Student: The target is a universal stress protein from Corynebacterium, with this sequence: MNLLVAIPAGWAHEHGEALIRGACRAAHLMGMEHIHLVATADDLPDLAIHAAAHSAELPSGFQLCQRGACAVFTEQHSVLIDAPFLLRLGRVRGLVEV

The starting design is a 91-residue minibinder: GEEEFKKLEDFVFDNLDLDDLSKESTKKSIRAVIKEAKKLGYEYESIRVVIFSDDLPAIAIRFRSKKDGDLVIILIPVLPPDEEEILEEFQ

A model of the two together, with the target as the first chain:
């Protein structure tokens, strides 16, 4: 069971925490095991910062997705993301290279 | 199953314009996603408005696989009051 959340461009900076918490809450209420957040490349750094800040609260099926790459973001799972993108994030906790 | 979901996810990545939040672009994208989901073997079950977080509305589109009953929900956060016009088209 999959929840796919589309993130409007430019929202991550002001709304990133609300978007992360809202997606997790929605998935919990709907019984969805997997959350895929779909965002533009420009929004991913802010979403990743907020996801890292709340990593203990993320379900095992949480992913940050850009076209062609996704990051699985849990305490217990490896995260797949483009290596140059990871270097630009710099601050993301709990994000591991696969 | 996973094959159908990955194809639907890829279609959403290719066809949902995250840079253009106009009601018309959003309605166009929703129409395309529903059409493609049906081609992939999903039944379109419902569309509704939900409160996503911090009083932020979202459009929730519910699909169910005809093959295995797997549930897919697509959430599209929108600015008030755009959700009302979008919902009217799909009722």
């Amino acid at each position: 069971m999959n929840l796919l959340v589309a993130i409007p461009a430019g929202w991550a900076h002001e709304h990133g925490e609300a978007l992360i918490r809202g997606a997790c809450r929605a998935a919990h209420l709907m019984g969805m095991e997997h959350i895929h957040l779909v965002a533009t490349a420009d929004d991913l750094p802010d979403l990743a910062i907020h996801a890292a800040a709340h990593s203990a609260e993320l379900p095992s099926g949480f992913q940050l997705c850009q076209r062609g790459a996704c990051a699985v973001f849990t305490e217990q799972h490896s995260v797949l993301i483009d290596a140059p993108f990871l270097l630009r994030l710099g601050r993301v906790r709990g994000l591991v290279e696969v | 199953g996973e094959e159908e979901f990955k194809k639907l996810e890829d279609f959403v990545f290719d066809n949902l314009d995250l840079d253009d939040l106009s009601k018309e672009s959003t309605k166009k994208s929703i129409r395309a996603v529903i059409k493609e989901a049906k081609k992939l073997g999903y039944e379109y079950e419902s569309i509704r408005v939900v409160i996503f977080s911090d009083d932020l509305p979202a459009i929730a589109i519910r699909f169910r696989s005809k093959k295995d009953g797997d549930l897919v929900i697509i959430l599209i956060p929108v600015l008030p009051p755009d959700e009302e016009e979008i919902l009217e088209e799909f009722q």

Where do they meet?

Tutor: The binder's third strand pairs with the target's first, with Leu71, Ile73 and Leu75 making backbone hydrogen bonds to target Asn2, Leu4 and Ala6. The binder's first helix covers target Leu4, His36 and Val38, while binder Phe52 lies against a target helix. All structures and binding outcomes here are predictions, with no experimental measurements behind them.

Student: What does the mutation F5P do?

Tutor: Computed binding goes down sharply. Phe5, in the first helix, rests against target Asn2 and His36, but with proline the binder cannot be placed reliably. Proline removes the aromatic ring and lacks a backbone NH, so both packing and helix may suffer.

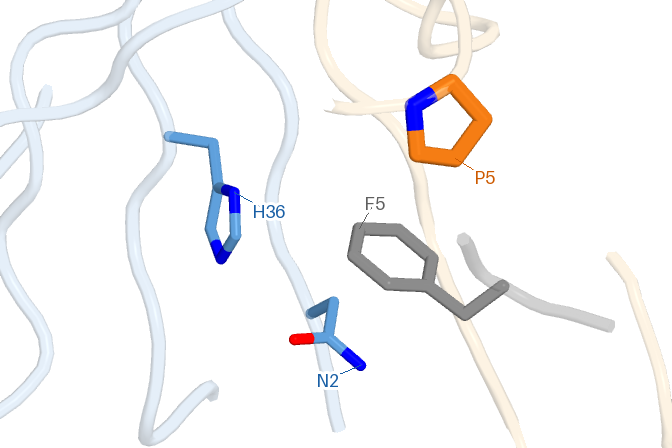
F5P overlaid on the earlier pose near target Asn2 and His36, with the old side chain gray, the new one orange and target residues blue. Throughout, dashed lines are the polar contacts of just the one model drawn; some don't hold up in repeat predictions, and the text doesn't count them.

Student: And F52M with I74V?

Tutor: This mutant scores above the start and becomes the best design so far, the base for what follows. On the first strand, Met52 keeps phenylalanine's contacts with target Leu19, Gly22 and Ala23 but loses Val5. Binder residues 53, 54 and 56 gain contacts on that target helix, perhaps because flexible methionine lets them settle closer. Val74 still meets target Leu4, and either mutation could be responsible.

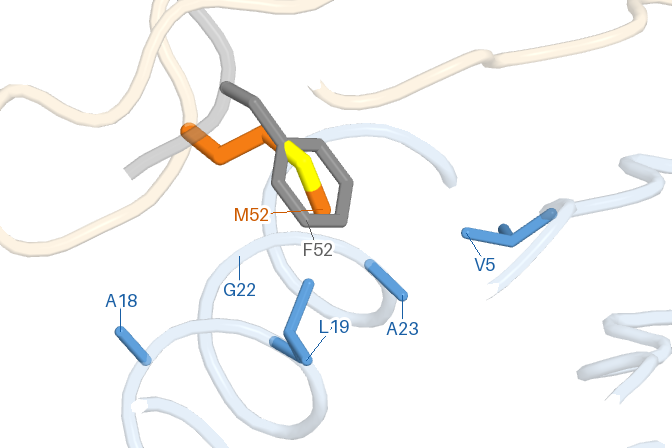
F52M with target Val5, Ala18, Leu19, Gly22 and Ala23.

Student: What about F5K, L56I and L71M together?

Tutor: They come out far behind in the prediction. The original residues cover target His36, Trp11 and Met32, respectively, and the mutant has no dependable pose. Losing the ring at position 5 is one possible cause.

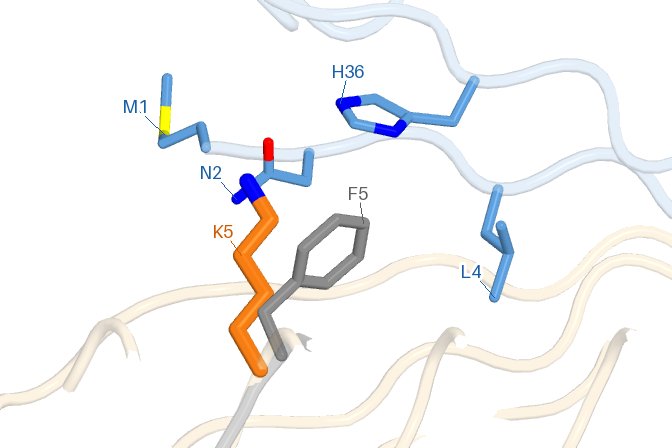
F5K overlaid on the earlier pose near target Met1, Asn2, Leu4 and His36.

Student: How does F5H with V72Y fare?

Tutor: It is a much poorer predicted binder, and its placement is uncertain. Histidine offers a smaller, more polar ring to target Leu4 and His36. Tyrosine adds bulk to the third strand, where Val72 only grazes target Asn2 and Met32. Either could upset the fit.

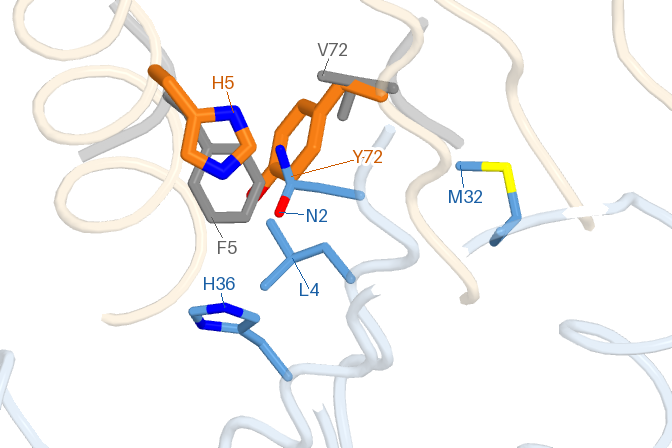
F5H and V72Y overlaid on the earlier pose near target Asn2, Leu4, Met32 and His36.

Student: And F5M, L71F and L75M?

Tutor: Computed binding drops steeply. Met5 keeps the same partners, Phe71 loses leucine's contact with target Met32, and Met75 additionally reaches target Ala26. Strand pairing survives, so the contacts hardly explain so large a fall.

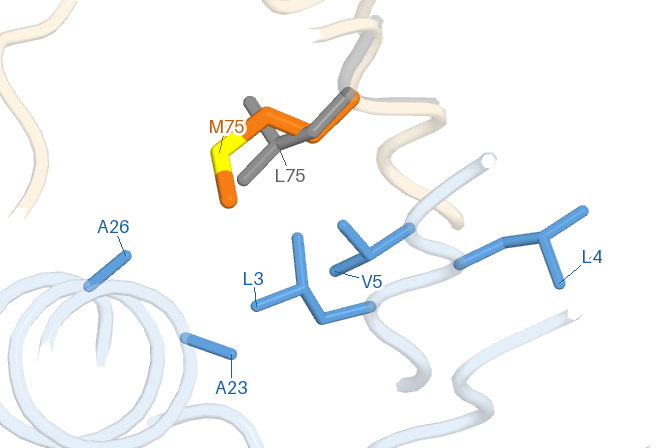
L75M with target Leu3, Leu4, Val5, Ala23 and Ala26.

Student: What happens with L18Y, L56Q and L75F?

Tutor: The set is predicted to be very harmful, leaving no trustworthy pose. These leucines meet nonpolar target residues, including Ala6, Leu19 and Val5, respectively. Larger rings may crowd that surface, and polar glutamine may suit it poorly.

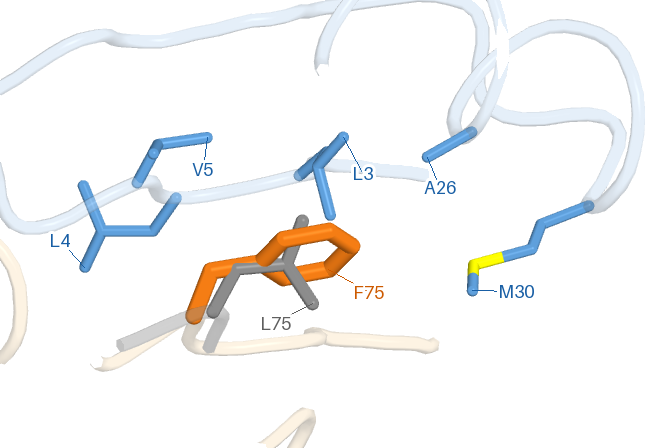
L75F overlaid on the earlier pose near target Leu3, Val5, Ala26 and Met30.

Student: What about F5Y, E9K and L16M?

Tutor: Computed binding goes up, and all three first-helix mutations are carried forward. Tyr5 keeps a ring against target Asn2 and His36 and adds a hydrogen bond to that histidine. Lys9 loses glutamate's bond to it but stays on target Leu4, while Met16 newly brushes target Ala6. Tyrosine's hydroxyl is an appealing explanation, though no mutant isolates it.

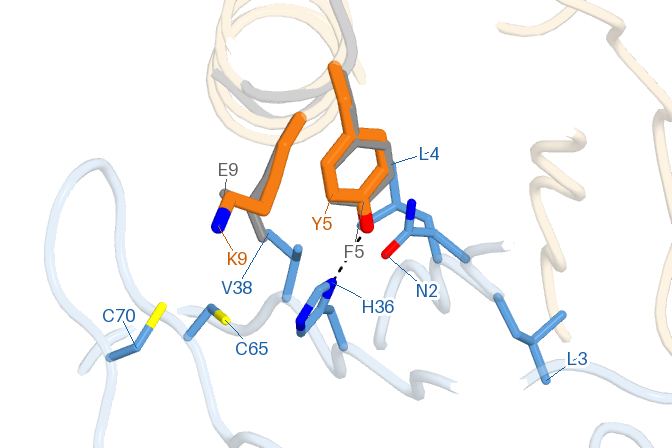
E9K and F5Y with target Asn2, Leu4, His36, Val38 and Cys65.

Student: And L21R with P77L?

Tutor: The prediction is about level, so neither is kept. Both positions still contact target Pro8 and Trp11, although Leu77 loses proline's contact with target Val5. Arginine's long carbon stem may stand in for leucine.

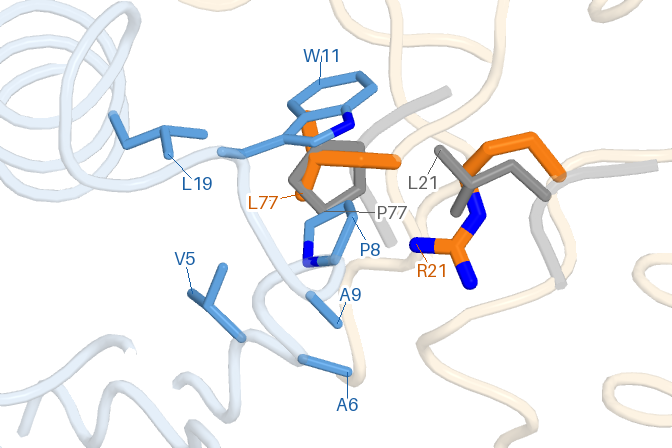
P77L and L21R with target Val5, Pro8, Trp11 and Leu19.

Student: What does L21G do?

Tutor: It comes out ahead in the prediction and joins the best design so far. This loop position gives up most of its contact with target Pro8 and Trp11, and binder Leu18 loses a backbone bond to target Ala9. However, binder Val12, Phe13 and Asp17 gain contacts with target Ala6, Ala39 and Thr40. Glycine's flexibility may let the first helix sit better.

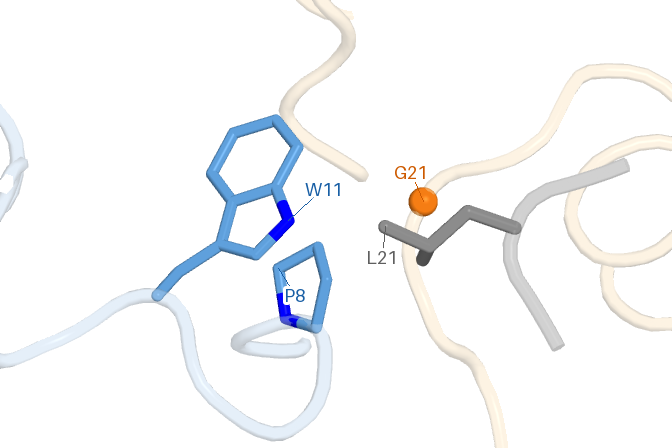
L21G with target Pro8 and Trp11.

Student: How about K9L with D19I?

Tutor: The pair is predicted to be harmless, but is not adopted. Leu9 retains target Leu4 and loses His36. In the loop, Ile19 keeps the backbone bond to target Ala9 and adds packing against Pro8.

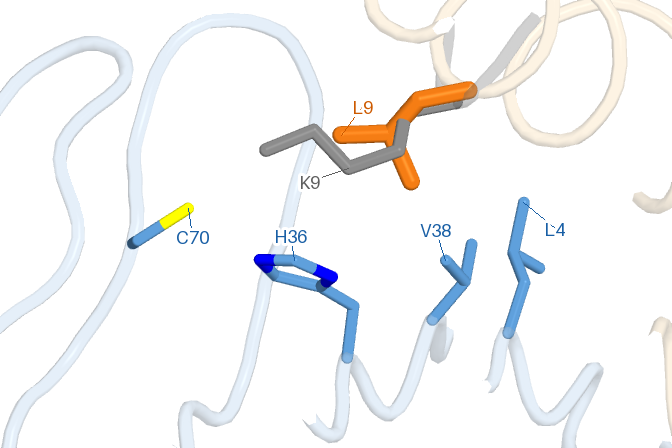
K9L with target Leu4, His36, Val38 and Cys70.

Student: And S53Y?

Tutor: Computed binding barely moves, so serine stays. Ser53 only skims the target helix, whereas tyrosine lies against target Ala18 and Arg21 and hydrogen-bonds to the arginine. Contacts lost elsewhere, with target Thr40 and Leu19, may offset that.

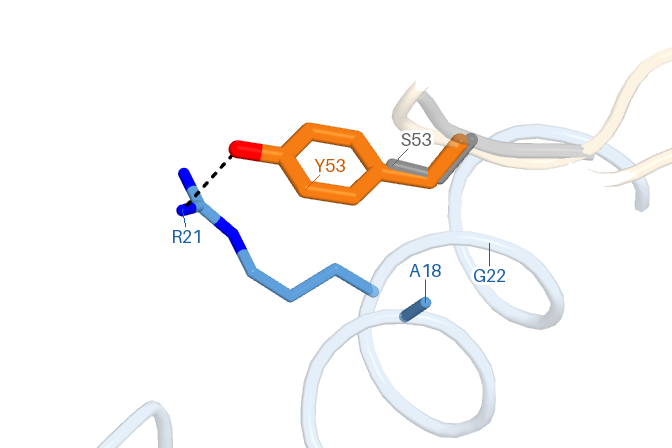
S53Y with target Ala18, Arg21 and Gly22.

Student: What about L56M?

Tutor: It scores alongside the best design so far, which keeps leucine. On the second strand, methionine preserves contact with target Ala18 and Leu19 and adds His15. Either hydrophobic side chain seems adequate.

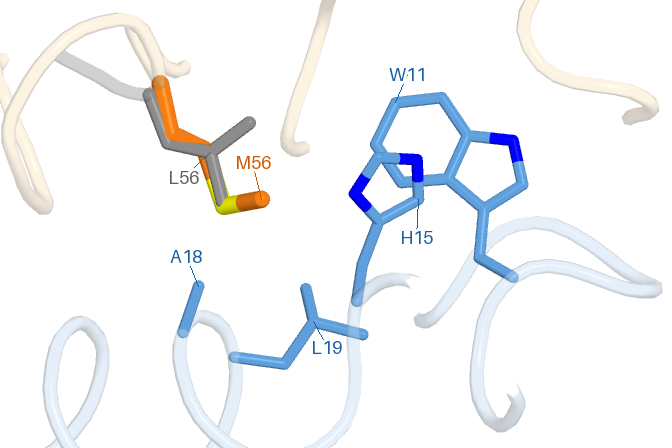
L56M with target Trp11, His15, Ala18 and Leu19.

Student: What do D10E, D14S and D19N do?

Tutor: They are predicted to be neutral and are left behind. Positions 10 and 14 both let go of target Arg67, removing Asp14's salt bridge, while Asn19 keeps the bond to target Ala9 and picks up Pro8. The salt bridge looks dispensable here, perhaps because water competes for those charges.

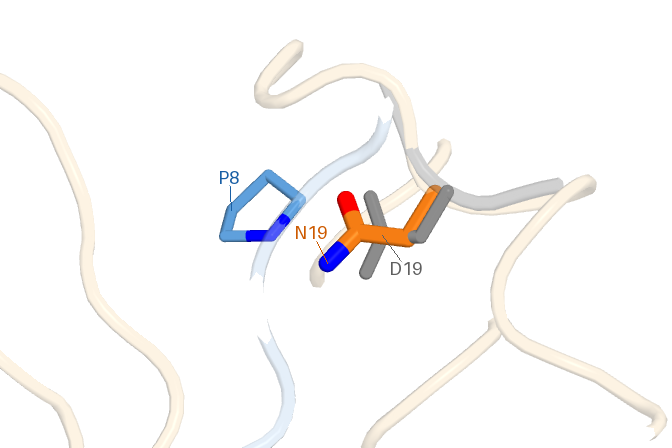
D19N with target Pro8.

Student: And D17S, D19E and L79V?

Tutor: Computed binding holds steady, and the design stays as it is. Position 17 trades target Thr40 for Val38, Glu19 keeps the backbone bond, and the smaller Val79 still reaches target Trp11 from its loop.

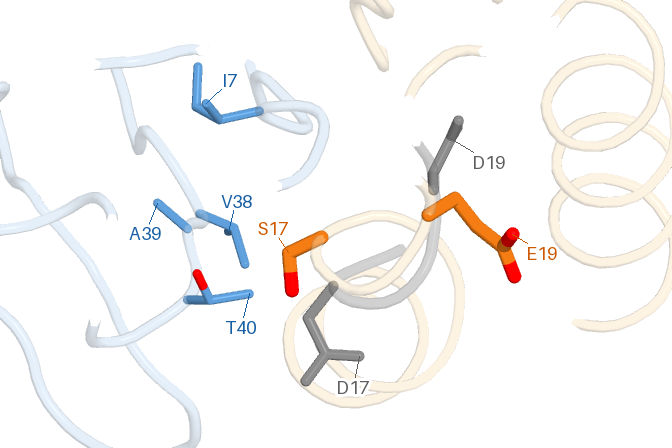
D17S and D19E with target Ile7, Val38, Ala39 and Thr40.

Student: How does D14I with L75I fare?

Tutor: It scores far below the best design so far. Ile14 exchanges the salt bridge for contact with target Ala71. Ile75 keeps leucine's partners, but the binder's first strand loses contacts with target Arg25 and Met30. Since the bridge is expendable in the Ser14 mutant, isoleucine's branching near the backbone at 75 is a suspect, though Ile14 cannot be excluded.

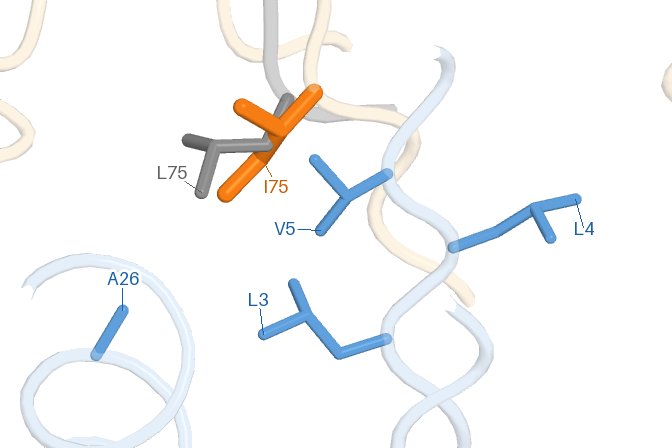
L75I with target Leu3, Leu4, Val5 and Ala26.

Student: What about D19S?

Tutor: Predicted binding is essentially unchanged, so aspartate remains. Serine makes the same bond to target Ala9. That bond uses only backbone atoms, which probably explains this position's tolerance.

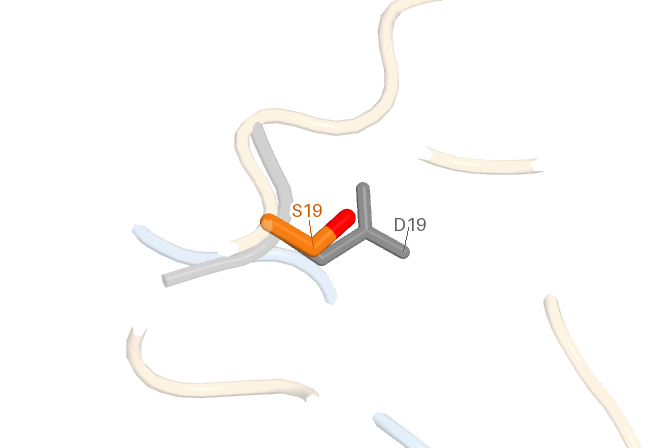
D19S, with no target residue near enough to draw.

Student: And K9E with L56V?

Tutor: This mutant is a poorer predicted binder. Glu9 stays on target Leu4 and hydrogen-bonds to His36 where lysine packed against it. The shorter Val56 loses target Leu19 and only brushes Trp11 and Ala18. Thinner packing may be the cost, but the charge reversal could also matter.

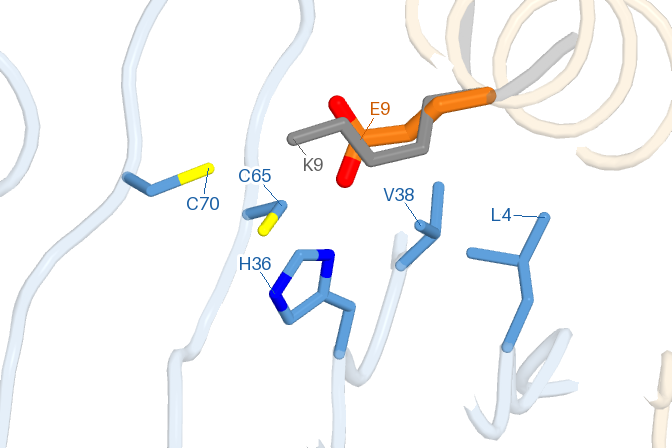
K9E with target Leu4, His36, Val38, Cys65 and Cys70.

Student: What does Y5R do?

Tutor: Computed binding goes down a long way, and no reliable pose emerges. Tyr5 sits against target Asn2 and His36 and hydrogen-bonds to the latter. Arginine can donate hydrogen bonds too, but its flexible, charged chain apparently cannot replace the ring.

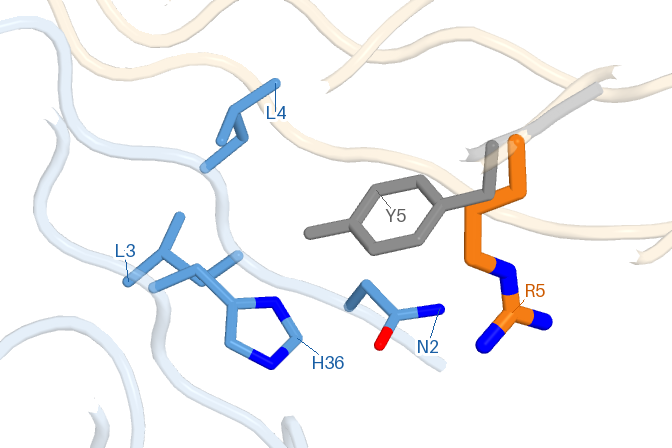
Y5R overlaid on the earlier pose near target Asn2, Leu3, Leu4 and His36.

Student: How about D10F with A60R?

Tutor: The pair is predicted to be severely harmful, with the binder's placement unresolved. Asp10 lies against target Arg67, and Ala60, on the second strand, just reaches target Met30. A bulky charge may fit badly beside that methionine, or phenylalanine may disturb the helix contact.

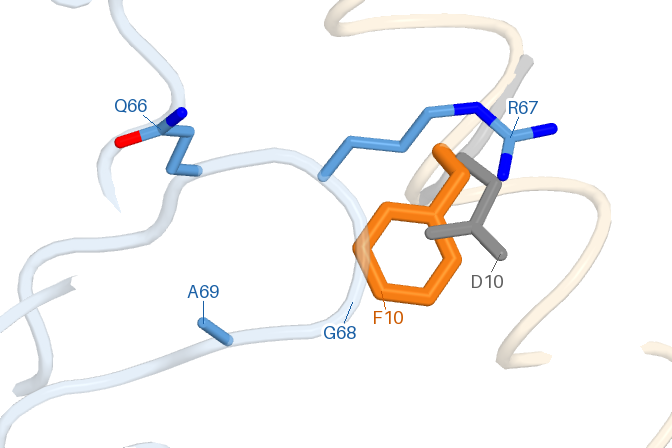
D10F overlaid on the earlier pose near target Gln66, Arg67, Gly68 and Ala69.

Student: Which design is best overall?

Tutor: The one carrying F5Y, E9K, L16M, L21G, F52M and I74V. It is a far better predicted binder than the start, with a confidently modelled interface. Its sequence is: GEEEYKKLKDFVFDNMDLDDGSKESTKKSIRAVIKEAKKLGYEYESIRVVIMSDDLPAIAIRFRSKKDGDLVIVLIPVLPPDEEEILEEFQ

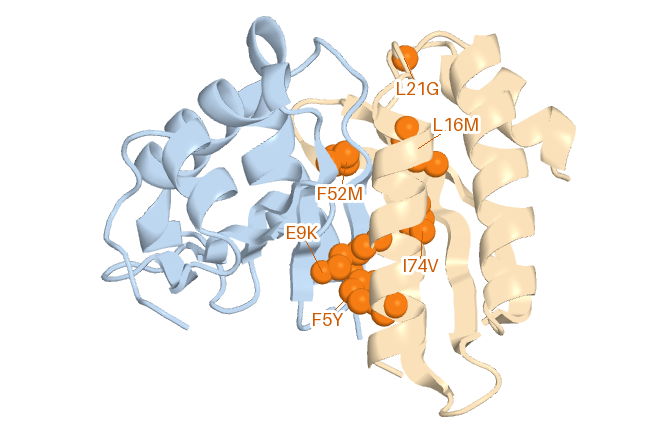
The final complex, with the target pale blue, the binder pale orange and side chains that differ from the start as orange spheres.

Student: So what does this target want from a binder?

Tutor: The predictions favor a strand that pairs with target Asn2, Leu4 and Ala6, with hydrophobic binder Leu71, Ile73 and Leu75 covering the adjoining surface. They favor a tyrosine or phenylalanine ring at binder position 5, against target His36. Facing the target helix, they favor leucine or methionine at 56, and Met52, seen only together with Val74. Glycine suits loop position 21, while position 19 accepts varied side chains.

They argue against proline or arginine at 5, and every other replacement there except tyrosine also belongs to a much poorer predicted binder. With less certainty, because the mutations come in groups, they discourage replacing Leu71 or Leu75, putting valine, isoleucine or glutamine at 56, and adding bulk at 60 or 72.